# A minibinder against a Lachnospiraceae glycerol-3-phosphate dehydrogenase

The surface this binder covers is largely hydrophobic, running from a helix across the face of a β-sheet to an exposed strand edge. It belongs to a putative glycerol-3-phosphate dehydrogenase [NAD(P)+] from Lachnospiraceae, possibly a single domain of it.

Target sequence: MAKTAVIGAGSWGTALSLVLHTNGNDVTVWSIVEQEVQMLREKHEHVDKLPGVKLPEDITFTTDLKEAIEGKDYLILAVPSVFTRSTAKSMAPFVKKGQVIVCVAKGIEENTLMTLSDIVEQEIPAADVAVMCGPSHCRGSWNRTPDHSRCGCKKEVCG

The binder, 83 residues long, lays two helices on this surface and pairs its second strand with the exposed edge.

Starting binder: ETLEEKMLKMIKRIIKILKKSDPSVAQIIFLVAAFMYAIERAFEEFDDDEIRAIIRRLQESNGKASITVEINGKTYHFELRLR

Predicted starting complex, target first:
Amino acid sequence: MAKTAVIGAGSWGTALSLVLHTNGNDVTVWSIVEQEVQMLREKHEHVDKLPGVKLPEDITFTTDLKEAIEGKDYLILAVPSVFTRSTAKSMAPFVKKGQVIVCVAKGIEENTLMTLSDIVEQEIPAADVAVMCGPSHCRGSWNRTPDHSRCGCKKEVCG
Amino acid sequence: ETLEEKMLKMIKRIIKILKKSDPSVAQIIFLVAAFMYAIERAFEEFDDDEIRAIIRRLQESNGKASITVEINGKTYHFELRLR
């Protein structure tokens, strides 16, 4: 069992929190939007982003970053990419050495995700940063599929 | 039919399959992200056997989780790097 914080309460963040909690992990979900947190607490549902999905009552929802971050093993950064630097800057005072930040951003190309992880490392030097790379097309083996316009691997090998 | 309905079905399938395994947090993050992306981009679902195969590959990976999936004739490579 791990202690997890999901930073961002969009459709991905909400879906991830449900799966993590159901699999026996401790989950806290943070949103900057007070009304969103109130809805999640009261309705046990994100009526706008994931309607019809009931959320367990023992998932913690908060607007307080300190509460969300302190004592957690994993901090999953699921905010829209445009808010990465501002969110990371706000997190920095509360992050301790040994916490792992996982960058997950919906619809972002691989090279942009590597840039987002660089931003997080710059703003939160205390943390270990992991990045979810994908989808990507392997560039080192030349364009193998004719229906792909590009291969988005940041490494010179597929990845 | 709707995106929300597909998401709910996929979440339920993931939960059911994960109860029979002992996945790490990294494997859960990978699985949810990969499936949400597949649904949103390709409007595709994975069946239970495909999900179990993905989980098995992730559990066989030591310290590095990666998988290649084919959706609508396009090949996608996913990699999660946690220590």

All structures are computed, and every verdict on binding is a prediction drawn from a modeled interface, with nothing measured. Each mutant is made from, and compared with, the parent sequence, meaning the best design so far. Residues are the binder's unless marked as the target's.

## Around the second helix and the strand's end

What comes of tyrosine in place of Ala42, a second-helix residue with no lasting target contact, together with methionine in place of Leu80, a strand residue resting on target Met132?

The mutant ranks higher and becomes the parent sequence. Tyr42 lies against target Pro135 and hydrogen-bonds to its backbone, while Met80 keeps the contact with target Met132. Aromatic rings suit proline surfaces, which may explain the gain, though neither substitution is tested alone.

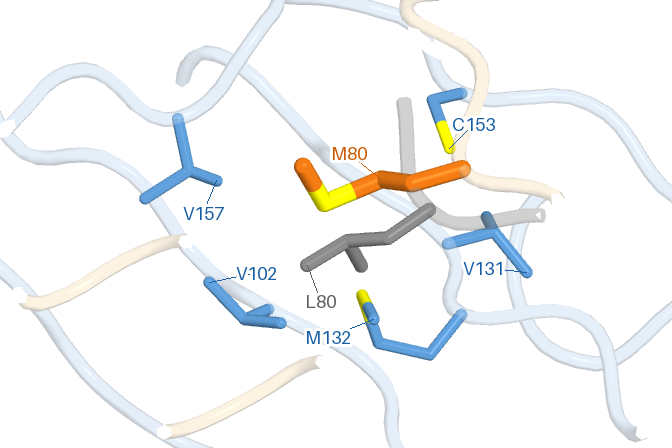
Methionine (orange) in place of Leu80 (gray), with target residues including Val131 and Met132 in blue. These views use one predicted model apiece and draw its polar contacts as dashes; only those that persist from model to model count as bonds in the text.

How does alanine fare in place of Ser24, a loop residue that makes no regular contact with the target?

It brings a large predicted loss, and no reliable bound arrangement emerges. Contacts do not explain this. Serine often caps the start of a helix, so Ser24 may stabilize the second helix, which begins just after it.

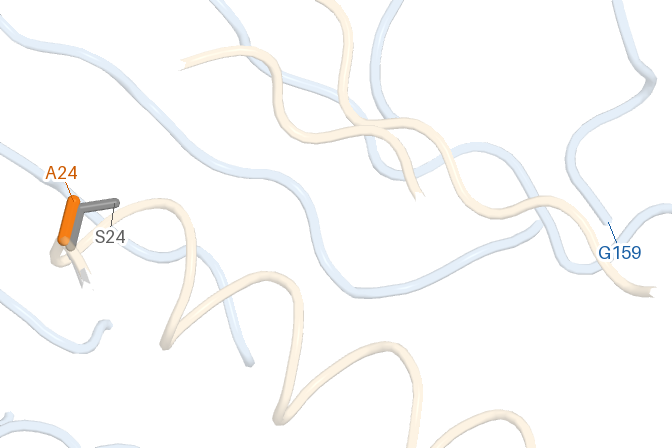
Alanine in place of Ser24, with target Gly159.

What about glutamine in place of Leu82, which sits on target Ala130 near the strand's end?

The ranking is essentially unchanged, and the parent sequence stays. Gln82 finds no steady partner, and Tyr42 loses its hydrogen bond to target Pro135, suggesting that neither that bond nor the leucine's contact is essential.

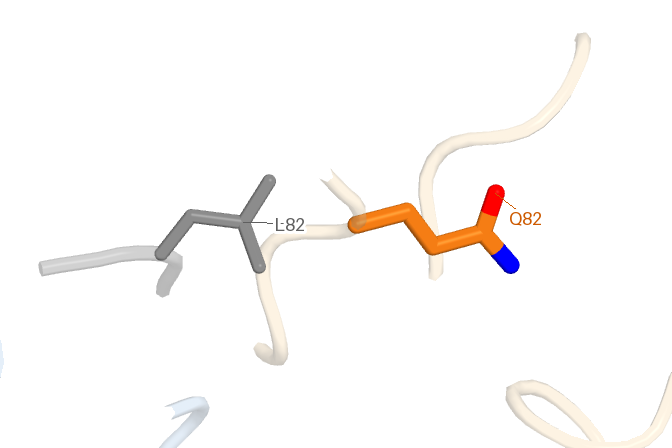
Glutamine in place of Leu82, with the old binder laid onto the new pose and no target residue near enough to draw.

## The hydrophobic face and its borders

What follows from asparagine in place of Leu18, which grazes target Val19 from the first helix, plus phenylalanine in place of Met80, which rests on target Met132?

This mutant ranks far lower and cannot be placed on the target with confidence. Asparagine may weaken the helix, or the rigid ring may fit poorly where a flexible chain sat.

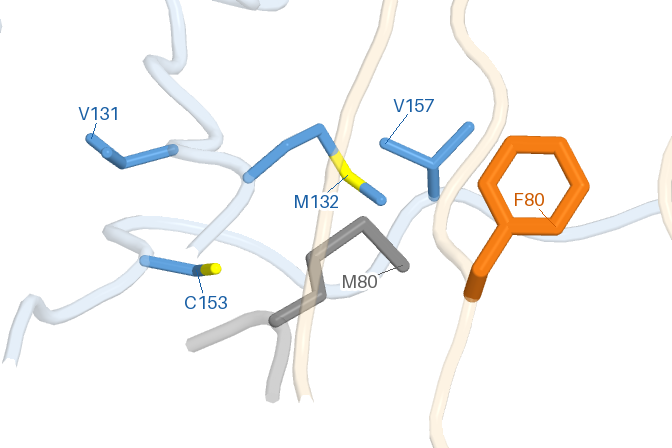
Phenylalanine in place of Met80, laid onto the earlier design's pose beside target Val131 and Met132.

Met7 brushes target Ser11 and Trp12, Ile29 sits on target Ile76 and Val102, and Tyr42 holds target Pro135. What happens with isoleucine in place of Met7, methionine in place of Ile29 and leucine in place of Tyr42?

The result is a predicted loss, with the binder's position uncertain. Altered packing on the target's sheet and removal of the tyrosine ring are both plausible causes.

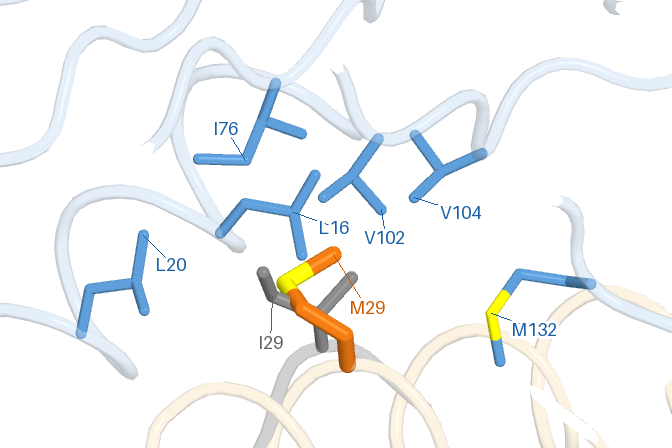
Methionine in place of Ile29, among target Leu16, Ile76 and Val102.

How does the binder respond to lysine in place of Ile11, which touches target Ala15 and Leu50, and threonine in place of Ile29, over target Ile76 and Val102?

It ranks lower, and no dependable complex is modeled. Each helix now offers a polar group to a nonpolar patch, and stripping water from those groups probably costs more than the contacts repay.

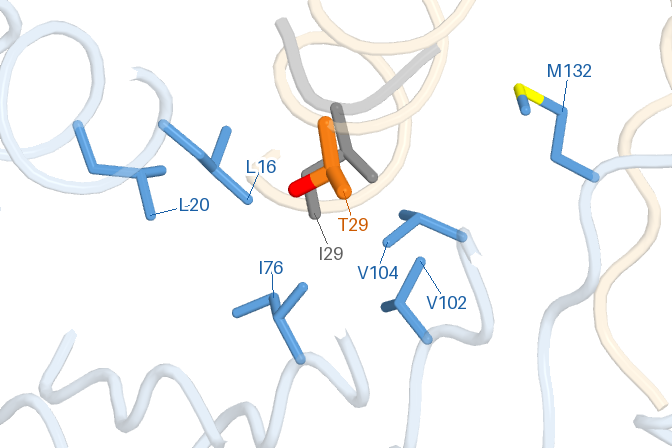
Threonine in place of Ile29, near target Leu20, Ile76 and Val102.

## Around the target's Pro135

Leu18 skims target Val19, Tyr42 lies on target Pro135, and Tyr76 lightly meets target Pro135 and Ser136. What is the effect of tyrosine in place of Leu18, leucine in place of Tyr42 and asparagine in place of Tyr76?

A large predicted loss follows, without a trustworthy pose. Two rings near the target's proline disappear together, which may leave it poorly covered, although added bulk at position 18 could also contribute.

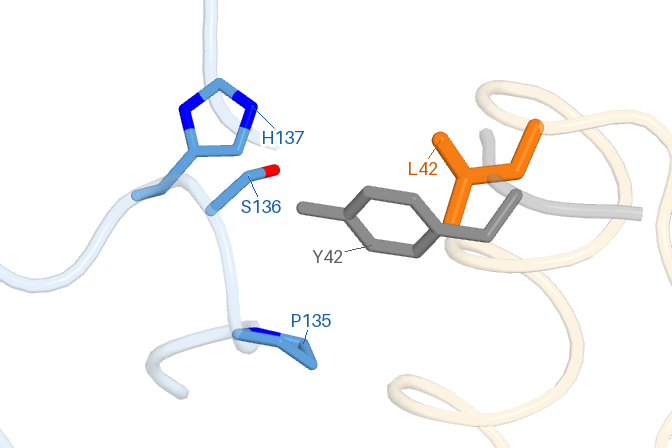
Leucine in place of Tyr42, beside target Pro135, Ser136 and His137.

What does aspartate do in place of Phe78, the strand residue that leans on target Pro135?

The mutant ranks far lower, and its placement is unresolved. A short, charged side chain probably cannot replace the ring's nonpolar cover, and aspartate is also a poor strand former.

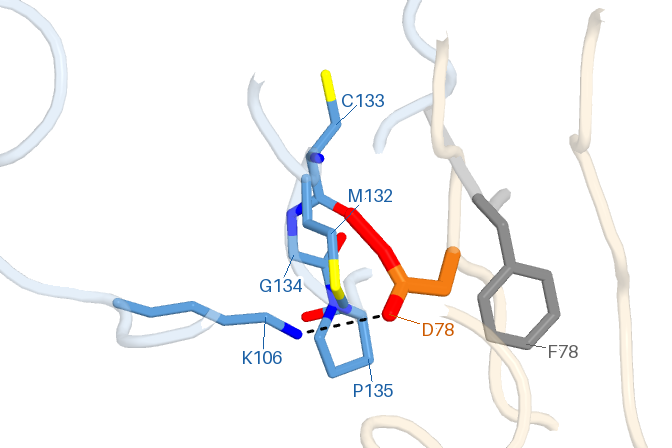
Aspartate in place of Phe78, near target Met132, Gly134 and Pro135.

And histidine in place of Tyr37, which reaches from the second helix to target Trp12, Lys106, Gly134 and Pro135, combined with isoleucine in place of Met80, on target Met132?

The prediction stays about level, so neither is kept. His37 still touches target Lys106 and Pro135 and hydrogen-bonds to the backbone of target Val104, while Ile80 retains target Met132. The new bond may offset lost packing, and position 80 appears to accept several nonaromatic hydrophobic residues.

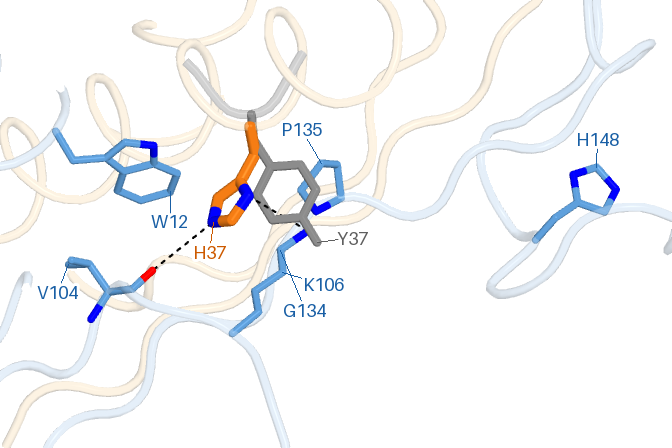
Histidine in place of Tyr37, with target Val104, Lys106 and Pro135.

Ile28 nestles against target Val19, Leu20 and Asn23, Glu40 hydrogen-bonds to target Trp12, and Phe78 covers target Pro135. What results from methionine in place of Ile28, tyrosine in place of Glu40 and tyrosine in place of Phe78?

The predicted loss is large, leaving no credible pose to inspect. Changed helix packing, a lost carboxylate or a buried hydroxyl could each be responsible.

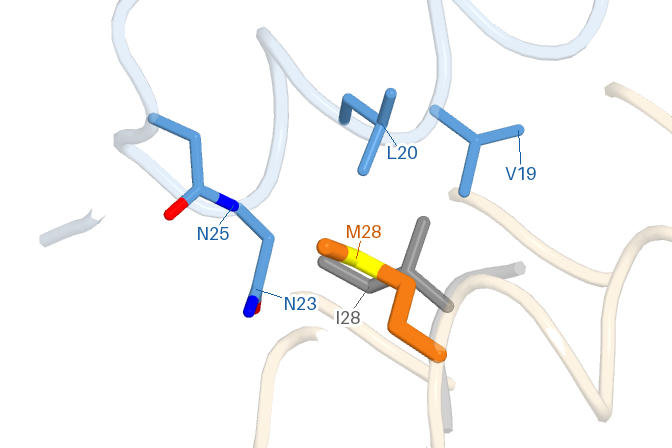
Methionine in place of Ile28, next to target Val19, Leu20 and Asn23.

## The helices and the neighboring strand

Where does the design stand with isoleucine in place of Lys12, which only grazes target Val53, and glycine in place of Leu82, on target Ala130?

It ranks about the same and is not carried forward. Ile12 has no stable contact, and Gly82 just reaches target Val129. Elsewhere, Glu40 trades target Trp12 for a salt bridge with target Lys106, Tyr37 picks up target Gly107, and Ala33 leaves target Met132. The side chain at position 82 again looks dispensable.

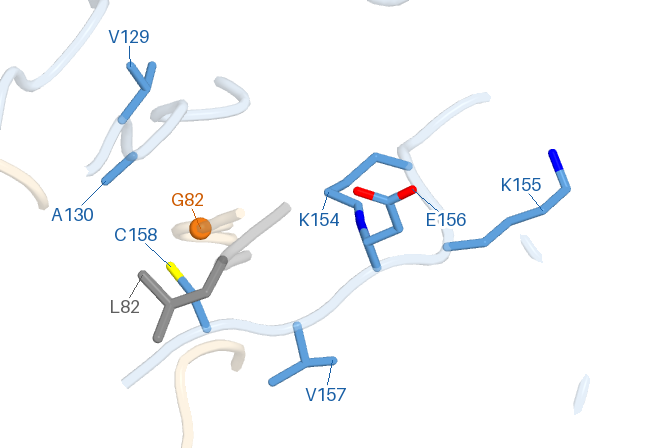
Glycine in place of Leu82, near target Val129 and Ala130.

What happens with threonine in place of Tyr37, whose ring spans target Trp12, Lys106, Gly134 and Pro135?

A predicted gain makes this mutant the parent sequence. Thr37 keeps target Lys106 and Pro135, and Ala33 now meets target Trp12. The smaller side chain may let the helix settle more comfortably than either the tyrosine or the histidine ring allows, despite touching less of the target than tyrosine does.

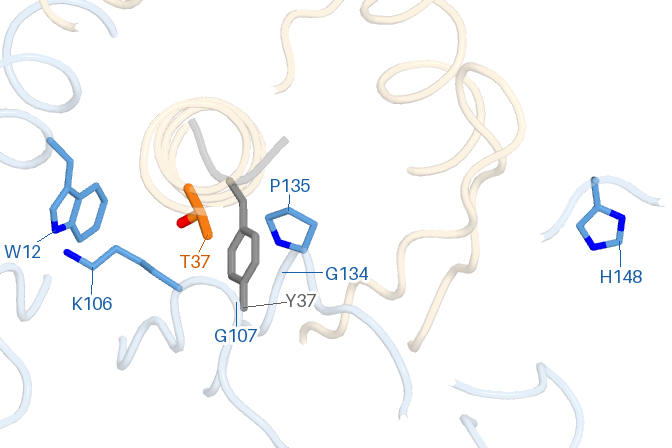
Threonine in place of Tyr37, with target Trp12, Lys106 and Pro135.

Leu18 lies at the fringe of target Val19 and Asn23, and Ala34 at that of target Pro135. How do isoleucine in place of Leu18 and arginine in place of Ala34 fare?

Together they rank lower. Ile18 settles on target Val19 and Thr22, while Arg34 hardly engages target Pro135. The binder shifts: the Pro23 backbone gains a hydrogen bond to target Asn23, but Arg81 loses its backbone pairing with target Val131, and Arg83 its salt bridge with target Asp118. Those losses probably outweigh the new contacts.

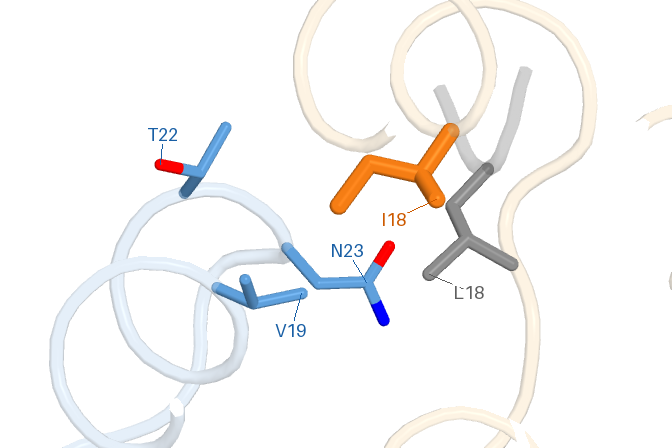
Isoleucine in place of Leu18, beside target Val19, Thr22 and Asn23.

Ala26 just reaches target Met132, His77 skims the target's edge between Cys133 and Cys138, and Leu82 rests on target Ala130. What comes of methionine in place of Ala26, threonine in place of His77 and methionine in place of Leu82?

This mutant ranks higher, and all three substitutions enter the parent sequence. Met26 stretches over target Tyr74, Val102 and Met132, Thr77 makes a backbone hydrogen bond with target Ser136, and Met82 keeps target Ala130. Glu40 also forms a salt bridge with target Lys106. Filling hydrophobic space and adding a strand-favoring threonine may both help, but their shares are unknown.

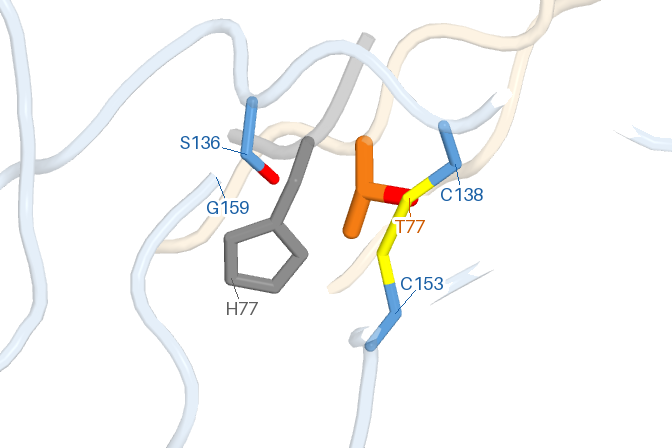
Threonine in place of His77, near target Ser136 and Cys138.

## The edge and face of the target's sheet

What does leucine do in place of Lys74, a strand residue lying against target His137?

The ranking hardly moves, and lysine stays. Leu74 touches target His137 and Arg139, so extra nonpolar contact seems to be worth little at this polar rim.

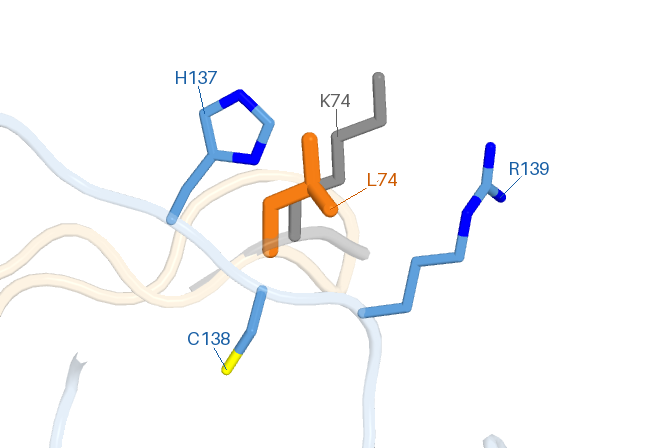
Leucine in place of Lys74, with target His137, Cys138 and Arg139.

How about tryptophan in place of Ile29, which sits among target Leu16, Ile76, Val102 and Met132?

It causes a large predicted loss, with no convincing bound structure. The pocket is probably too small for an indole ring. Mutants carrying methionine or threonine here also rank lower, albeit alongside other substitutions, which is consistent with a need for compact hydrophobic shape.

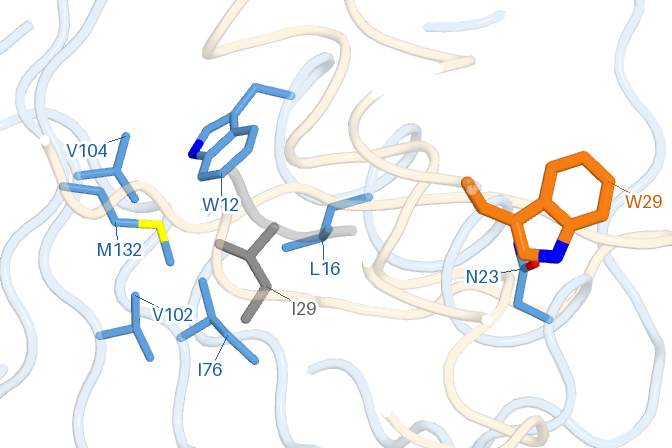
Tryptophan in place of Ile29, laid onto the earlier design's pose among target Leu16, Ile76, Val102 and Met132.

What follows from glutamate in place of Lys74, the neighbor of target His137?

The mutant ranks far higher and becomes the parent sequence. Glu74 both touches target His137 and hydrogen-bonds to it. The binder shifts, bringing Ala33 and Phe78 onto target Met132 as Ile29 leaves it. Glu40 loses its salt bridge with target Lys106, and the like-charged Arg41 approaches that lysine. Since leucine also removes the positive charge at position 74 without a gain, the carboxylate itself probably matters, through its hydrogen bond or the accompanying shift.

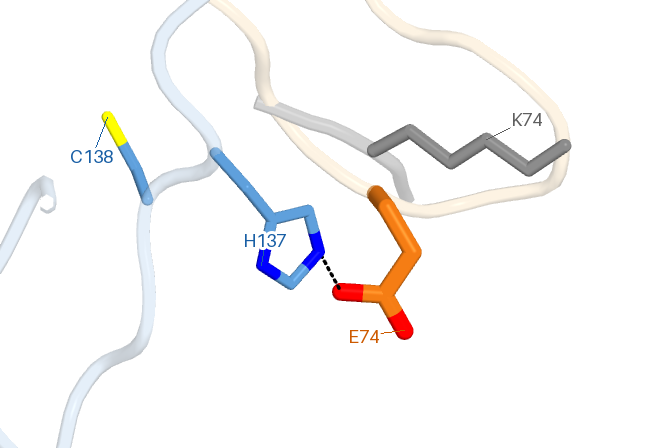
Glutamate in place of Lys74, beside target His137 and Cys138.

## The whole interface

The best design carries Met26, Thr37, Tyr42, Glu74, Thr77, Met80 and Met82. It ranks far higher than the start, and its interface is predicted with confidence.

Final binder: ETLEEKMLKMIKRIIKILKKSDPSVMQIIFLVAAFMTAIERYFEEFDDDEIRAIIRRLQESNGKASITVEINGETYTFEMRMR

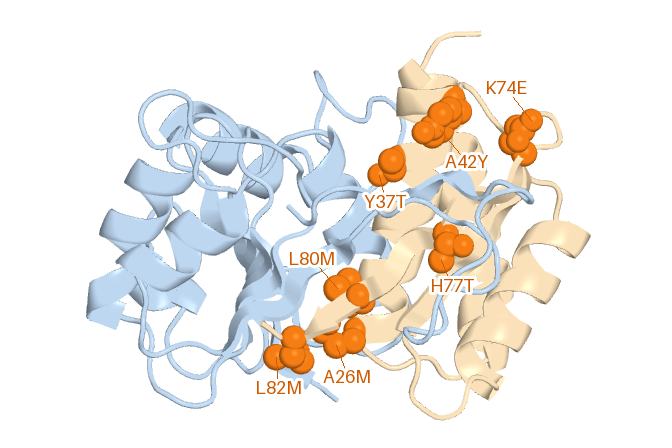
The final complex, with the target pale blue, the binder pale orange and side chains that differ from the start as orange spheres.

The predictions favor a continuous hydrophobic face: Ile11, Ile15, Ile28 and Val32 against the target's helix, and a long Met26 beside a compact Ile29 on its sheet. They also favor aromatic rings at positions 42, 76 and 78 around target Pro135, with a small threonine at 37. The strand pairs backbone to backbone with the target's edge, and does best with glutamate at 74 facing target His137. Position 80 suits a nonaromatic hydrophobic residue, whereas 82 is tolerant.

The clearest things to avoid are a bulky ring at 29, aspartate at 78 and alanine in place of the loop's Ser24. Less certainly, the predictions disfavor polar residues on the hydrophobic face and changes that loosen the strand's end.